# Nanobody mutations at a mixed polar and hydrophobic site on an SRPBCC protein

A binder at this site had to cover hydrophobic side chains while satisfying the polar groups among them. The target, an SRPBCC domain-containing protein from Gammaproteobacteria, presented L66, L72 and V93 on strands, V127, L128 and Q131 on a helix, and acidic D68 and E96 on loops. All structures and binding effects described here were computed, not measured.

Target sequence: MIRSNSSTDFESLQVRRFVPASPDCVFRAWTDPEELKKWWGPKGVNCQSVIIDLRVGGQYRIANELPDGSVLWISGTFEIIEKPHLLIYTWIVENESPTTERVEVRFTQLESGTEVVLTHTRIATQVLNEQHQQGWNGCLDGLVASFGNGGYA

Starting nanobody: QVQLQESGGGLVQAGGSLRLSCAASGRTLGIPPMGWFRKAPGKEREFVAAIRLGSGYTYYADSVKGRFAFSRDNAKNTVYLQMNSLKPEDTAVYYCVATEKLYLFEIKEEDFDYWGQGTQVTVSS

Numbering is sequential along each chain rather than by an antibody scheme. All mutations were in the nanobody, and each round was built on and compared with the running best.

## The helix and surrounding loops

Round 1 tested L29E/E100S. In CDR1, L29 had rested against target P98, A124 and T125, while E100 in CDR3 met target T125 and V127. Computed binding went down, and the variant could not be placed reliably. A charge on a largely nonpolar patch, or lost reach at position 100, may have been responsible.

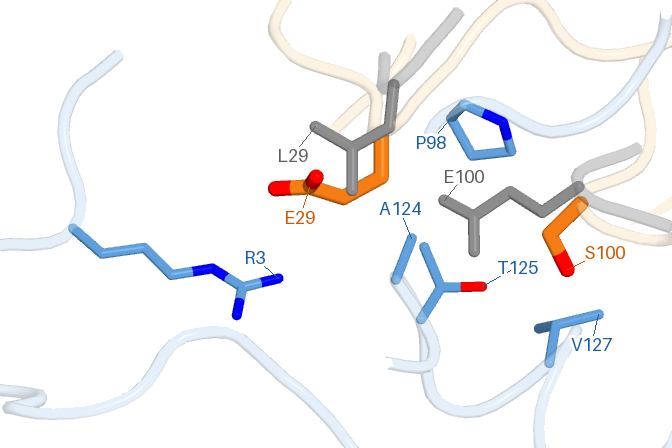
L29E/E100S near target P98, A124, T125 and V127, with old side chains gray, new ones orange and target residues blue. In every panel, a dashed line is a polar contact in that particular model; a bond that most other predictions lack is treated as absent in the text.

Round 2 introduced Y57P/K101F, where CDR2's Y57 had covered target D68 and S70 and CDR3's K101 had lain along target Q131. The pair underperformed in silico, with no dependable binding mode. Proline may have distorted CDR2, though the phenylalanine could also have contributed.

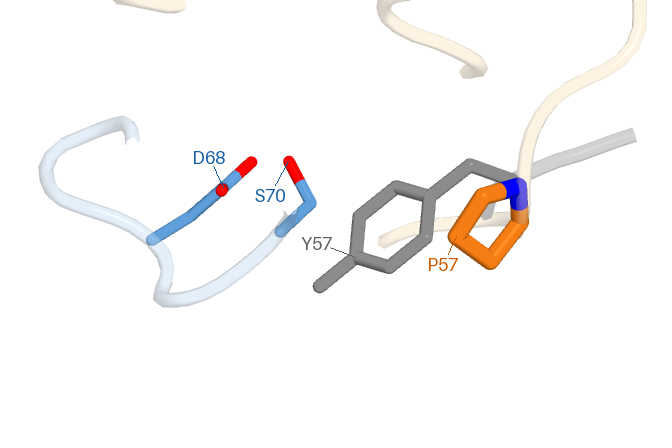
Y57P beside target D68 and S70.

In round 3, L102P/E110D changed two CDR3 residues. L102 had nestled among target V93, E96 and L128, its backbone hydrogen-bonded to target Q131, whereas E110 had no lasting contact. The variant was less likely to bind, by the model, and its pose was uncertain. Proline lacks both leucine's reach and a backbone NH, making it the likelier cause.

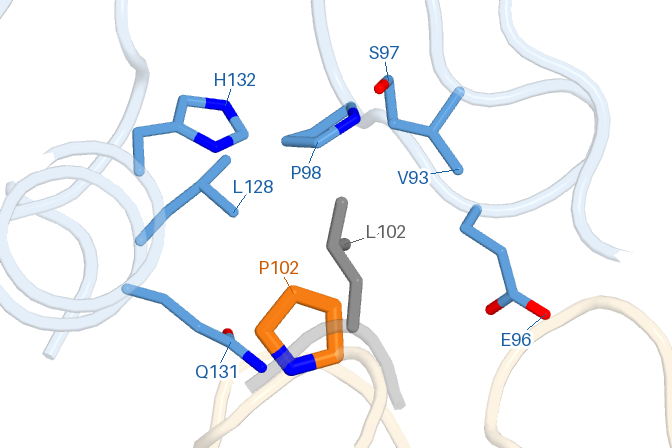
L102P among target V93, E96, L128 and Q131.

## CDR2 and the strand edge

Round 4 made Y57Q/Y59N. Y57 had covered target D68 and S70, and Y59 had hydrogen-bonded to that aspartate. Computed binding went up sharply. Q57 lay against target S70 and hydrogen-bonded to the backbone of target V71, while N59 only grazed D68. Binder R52 lost its salt bridge to target E96 but reached target L72, and binder Y103 gained target V93 and L128. Smaller amides probably suited this polar edge and let the loops settle. The pair was carried forward.

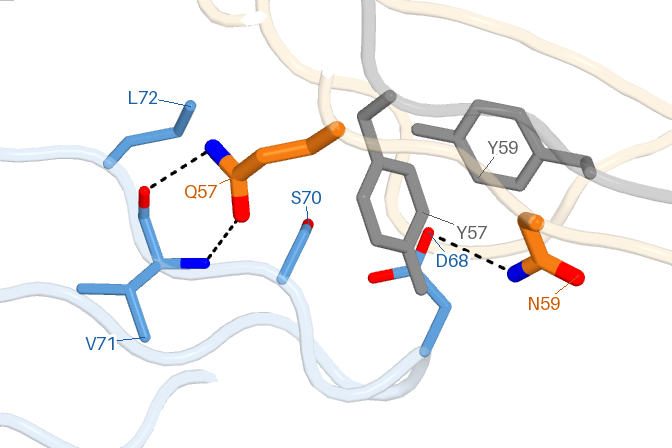
Y57Q/Y59N alongside target D68, S70, V71 and L72.

Round 5 tried R52L/E100N, replacing an arginine that spanned target L72 and E96 and a glutamate beside target V127. The result was inferior by the score. N100 still met V127, but L52 moved against target D68, and binder Q57 traded its bond to the V71 backbone for one to the D68 backbone. Removing a positive charge between acidic target loops plausibly shifted CDR2.

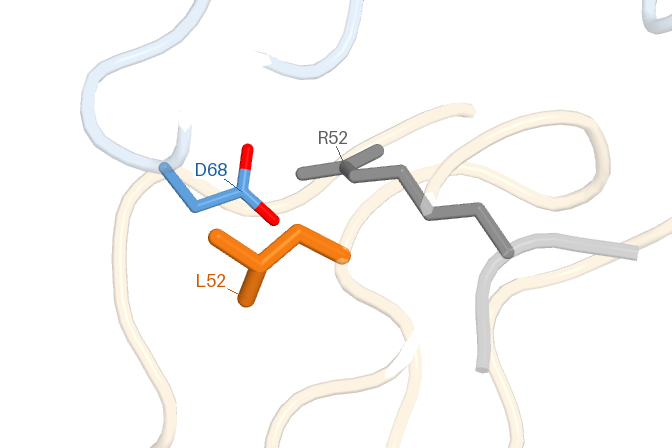
R52L next to target D68.

## The central patch and its borders

Round 6 combined L29F, at a residue touching target P98 and A124, with L102R, at the leucine between target V93 and L128. The variant was far less likely to bind, by the model, and had no trustworthy pose. Arginine was presumably hard to bury there, despite nearby target E96, although the bulkier F29 may have shared the blame.

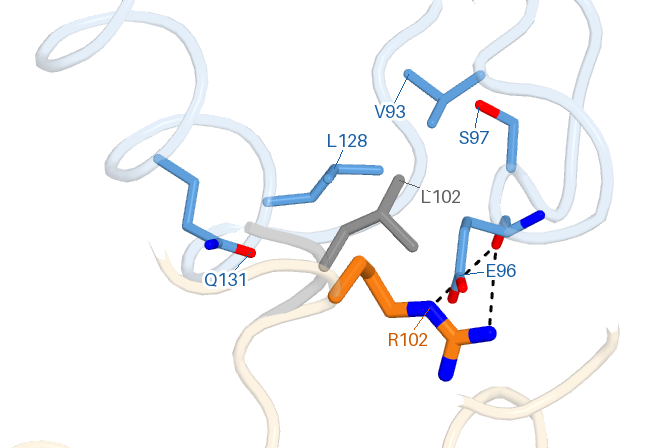
L102R facing target V93, E96, L128 and Q131.

In round 7, G54H/N59R enlarged CDR2 residues that had only brushed the target, G54 at N95 and E96, and N59 at D68. Computed binding fell steeply, and no reliable complex emerged. Crowding, or loss of glycine's backbone freedom, may have outweighed any attraction to the acidic loops.

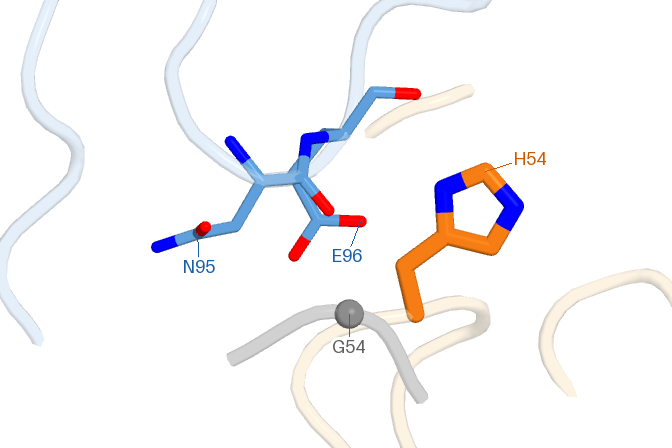
G54H near target N95 and E96.

Round 8 applied L102A/F105V. L102 had filled the central hydrophobic patch, and F105, further along CDR3, had covered target P42, V45, L66 and P67. The pair underperformed badly in silico, leaving the orientation unresolved. Shortening both side chains probably removed too much nonpolar contact.

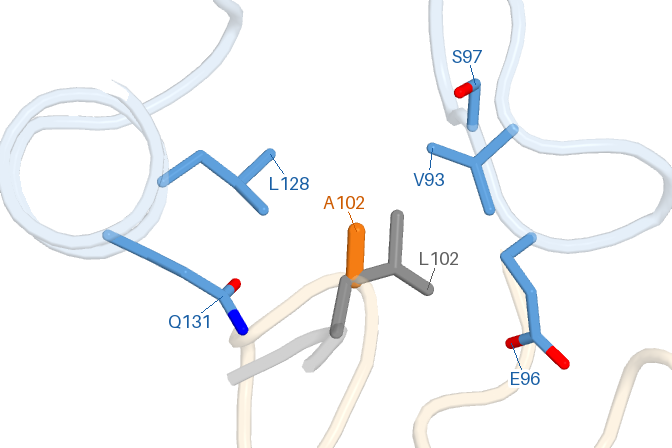
L102A opposite target V93, E96 and L128.

Round 9 examined K101T/L104W in CDR3, where K101 had lain along target V127 and Q131 and L104 had skimmed target L66. This variant was far inferior by the score and lacked a credible pose. Threonine may have been too short to follow the helix, or tryptophan too large to fit.

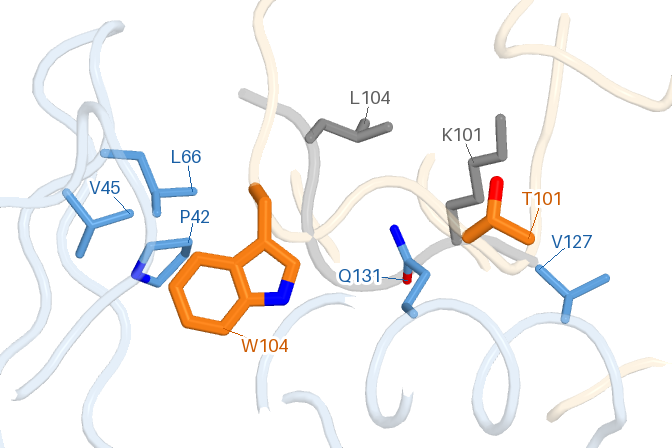
K101T/L104W with target P42, V45, L66, V127 and Q131.

Round 10, K101T/L102Y, again replaced the lysine on the helix, now with the leucine that met target V93, E96 and L128. Computed binding dropped substantially, and placement was again uncertain. Tyrosine may have overfilled the patch, but K101T, shared with the previous round, could explain both results.

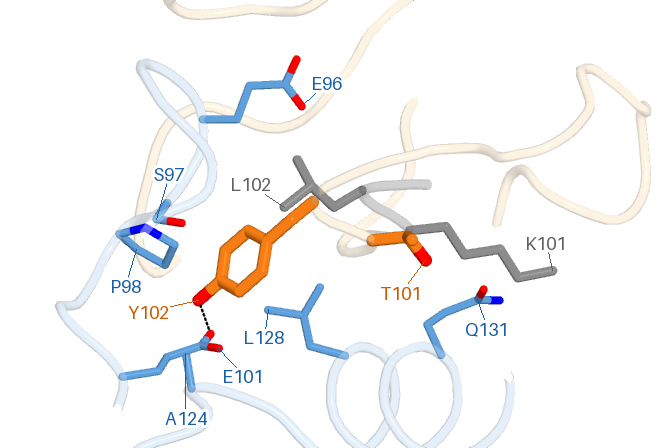
K101T/L102Y near target E96, S97, L128 and Q131.

## CDR1 and the flanking contacts

Round 11 brought P32Y/P33S to CDR1, where neither proline had made persistent contact. The variant outperformed the running best in silico. Y32 reached target P98, while S33 remained off the interface. Binder S55 exchanged a backbone hydrogen bond to target E96 for one to target N95, and binder L29 left target A124. The added aromatic surface, a freer loop or both may have helped, and both mutations were kept.

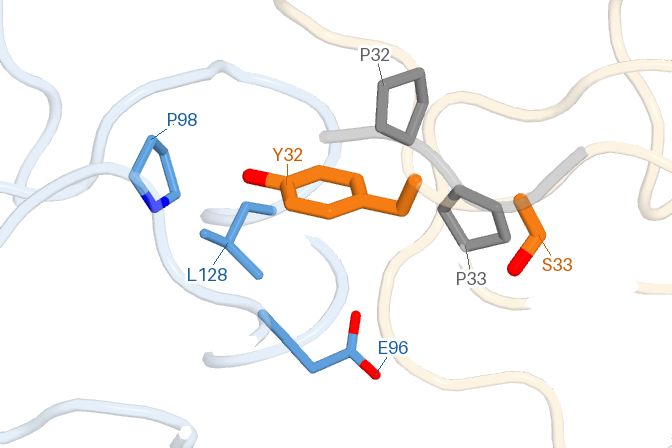
P32Y/P33S near target E96, P98 and L128.

Round 12 tested N59Y/K101L, at residues that had grazed target D68 and leaned on target Q131, respectively. Computed binding went down. L101 touched target V127 and Q131, but Y59 made only faint contact. Although binder R52 regained its salt bridge to target E96, binder Q57 lost its bond to target V71, and binder Y103 left target L128. This reversal of gains from round 4 suggested that tyrosine at 59 hindered close seating.

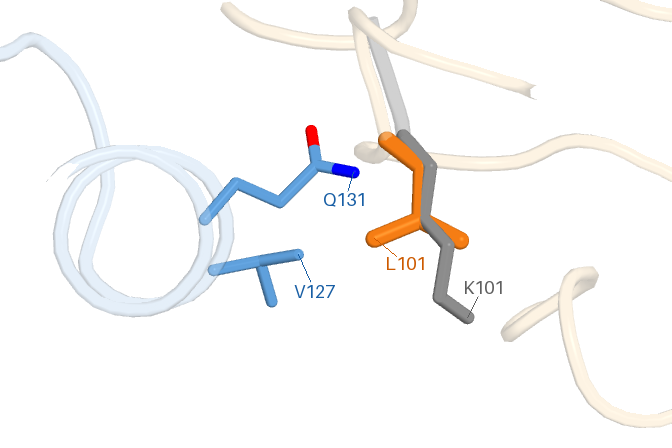
K101L against target V127 and Q131.

In round 13, R52T/K101N shortened the arginine over target L72 and E96 and the lysine on target Q131. Binding became much less likely, by the model, with no settled pose. Losing both reach and positive charge was probably costly at this acidic site.

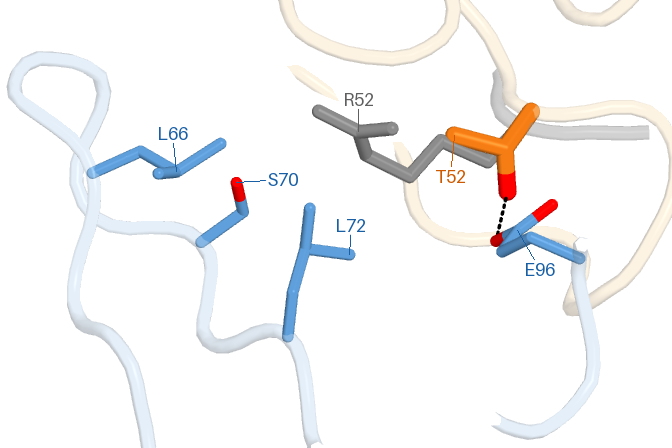
R52T with target L66, S70, L72 and E96.

Round 14 paired Q57Y with L102A, altering the hydrogen-bond partner of target V71 and the leucine against target V93, E96 and L128. The variant was markedly inferior by the score. Y57 met target S70 without the V71 bond, and A102 kept only its backbone bond to target Q131. New helix contacts from binder Y32, E100 and K101 apparently could not compensate.

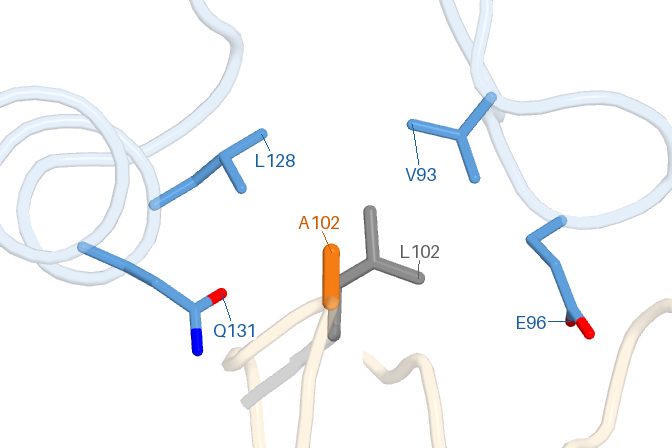
L102A amid target V93, E96, L128 and Q131.

## The outer positions of CDR2 and CDR3

Round 15 introduced L53T/D111S, in CDR2 and CDR3 respectively, at positions with no consistent target contact. Computed binding went up, and the pair was retained. Neither new residue engaged the target, but binder L104 reached target D68 and binder F105 gained target Q134 and G135. The effect was presumably indirect, and the contacts did not reveal its cause.

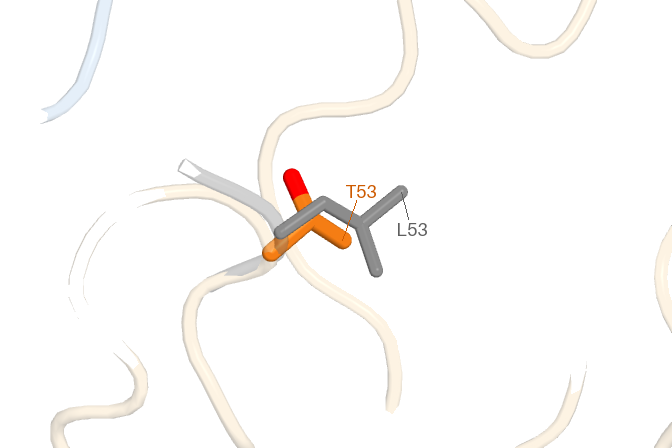
L53T, with no target residue close enough to be drawn.

Round 16 made E100D/I107T in CDR3, where E100 had met target V127 and I107 had rested on target D68. The variant underperformed by a wide margin in silico. D100 stayed on V127, but T107 lost contact, and binder R52 lost its salt bridge to D68 and its hydrogen bond to target S70. Isoleucine may have supported that network, though the shorter acid could also have shifted CDR3.

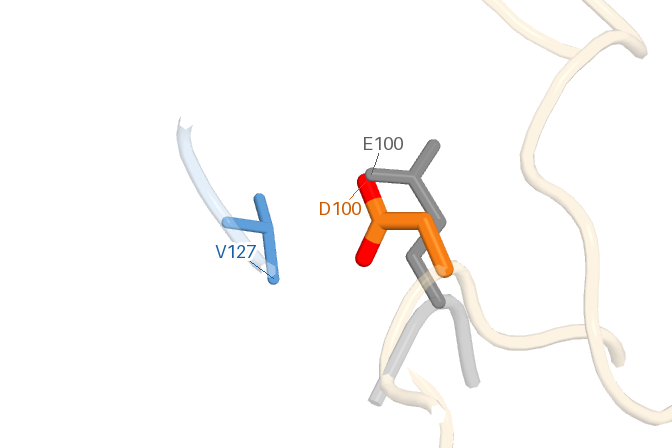
E100D beside target V127.

Round 17 tried K101L/F105E. K101 had touched target Q131, and F105 had spread across target P42, V45, Q131, Q134 and G135. The pair was less likely to bind, by the model. L101 kept Q131, whereas E105 merely brushed target P67 and D68, and binder Y103 lost target V93 and its hydrogen bond to target W91. A carboxylate was probably a poor substitute for the ring on this largely nonpolar surface.

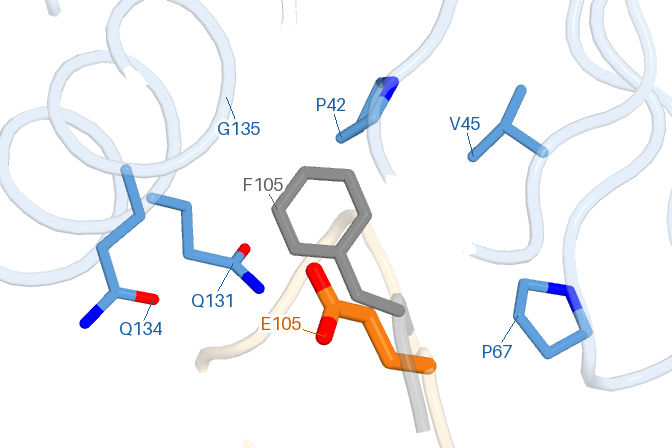
F105E with target P42, V45, P67, Q131, Q134 and G135.

## What this target wants from a binder

The best design overall came from round 15 and carried P32Y/P33S/L53T/Y57Q/Y59N/D111S. It far outperformed the start in silico, with a confidently predicted interface.

Final nanobody: QVQLQESGGGLVQAGGSLRLSCAASGRTLGIYSMGWFRKAPGKEREFVAAIRTGSGQTNYADSVKGRFAFSRDNAKNTVYLQMNSLKPEDTAVYYCVATEKLYLFEIKEESFDYWGQGTQVTVSS

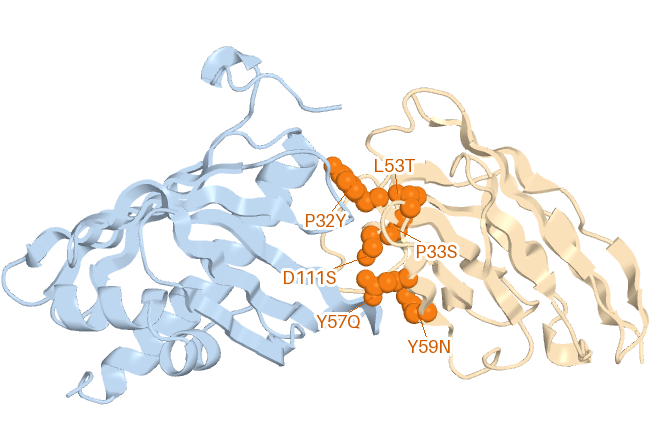
The final complex, with the target pale blue, the binder pale orange and side chains differing from the start as orange spheres.

The predictions favored a hydrophobic CDR3 center, with binder L102 against target V93 and L128, Y103 against target L72 and W91, and F105 over target P42, V45 and the helix. The backbones of binder residues 102 and 103 hydrogen-bonded to target Q131, with E100, K101 and I107 as flanking contacts. Y103 was never varied, so its role rested on contacts alone.

In CDR2, the predictions favored a long cation at 52, bridging to target D68, and amides at 57 and 59 that bonded to the target backbone. In CDR1, they favored Y32 with S33, the ring ending up against target E96 and S97.

Changes to avoid, by the model, included replacing L102 or K101, shortening R52, E100 or I107, restoring tyrosine at 57 or 59, and putting a small or acidic residue at 105. Because mutations always came in pairs, each of these preferences remained an inference.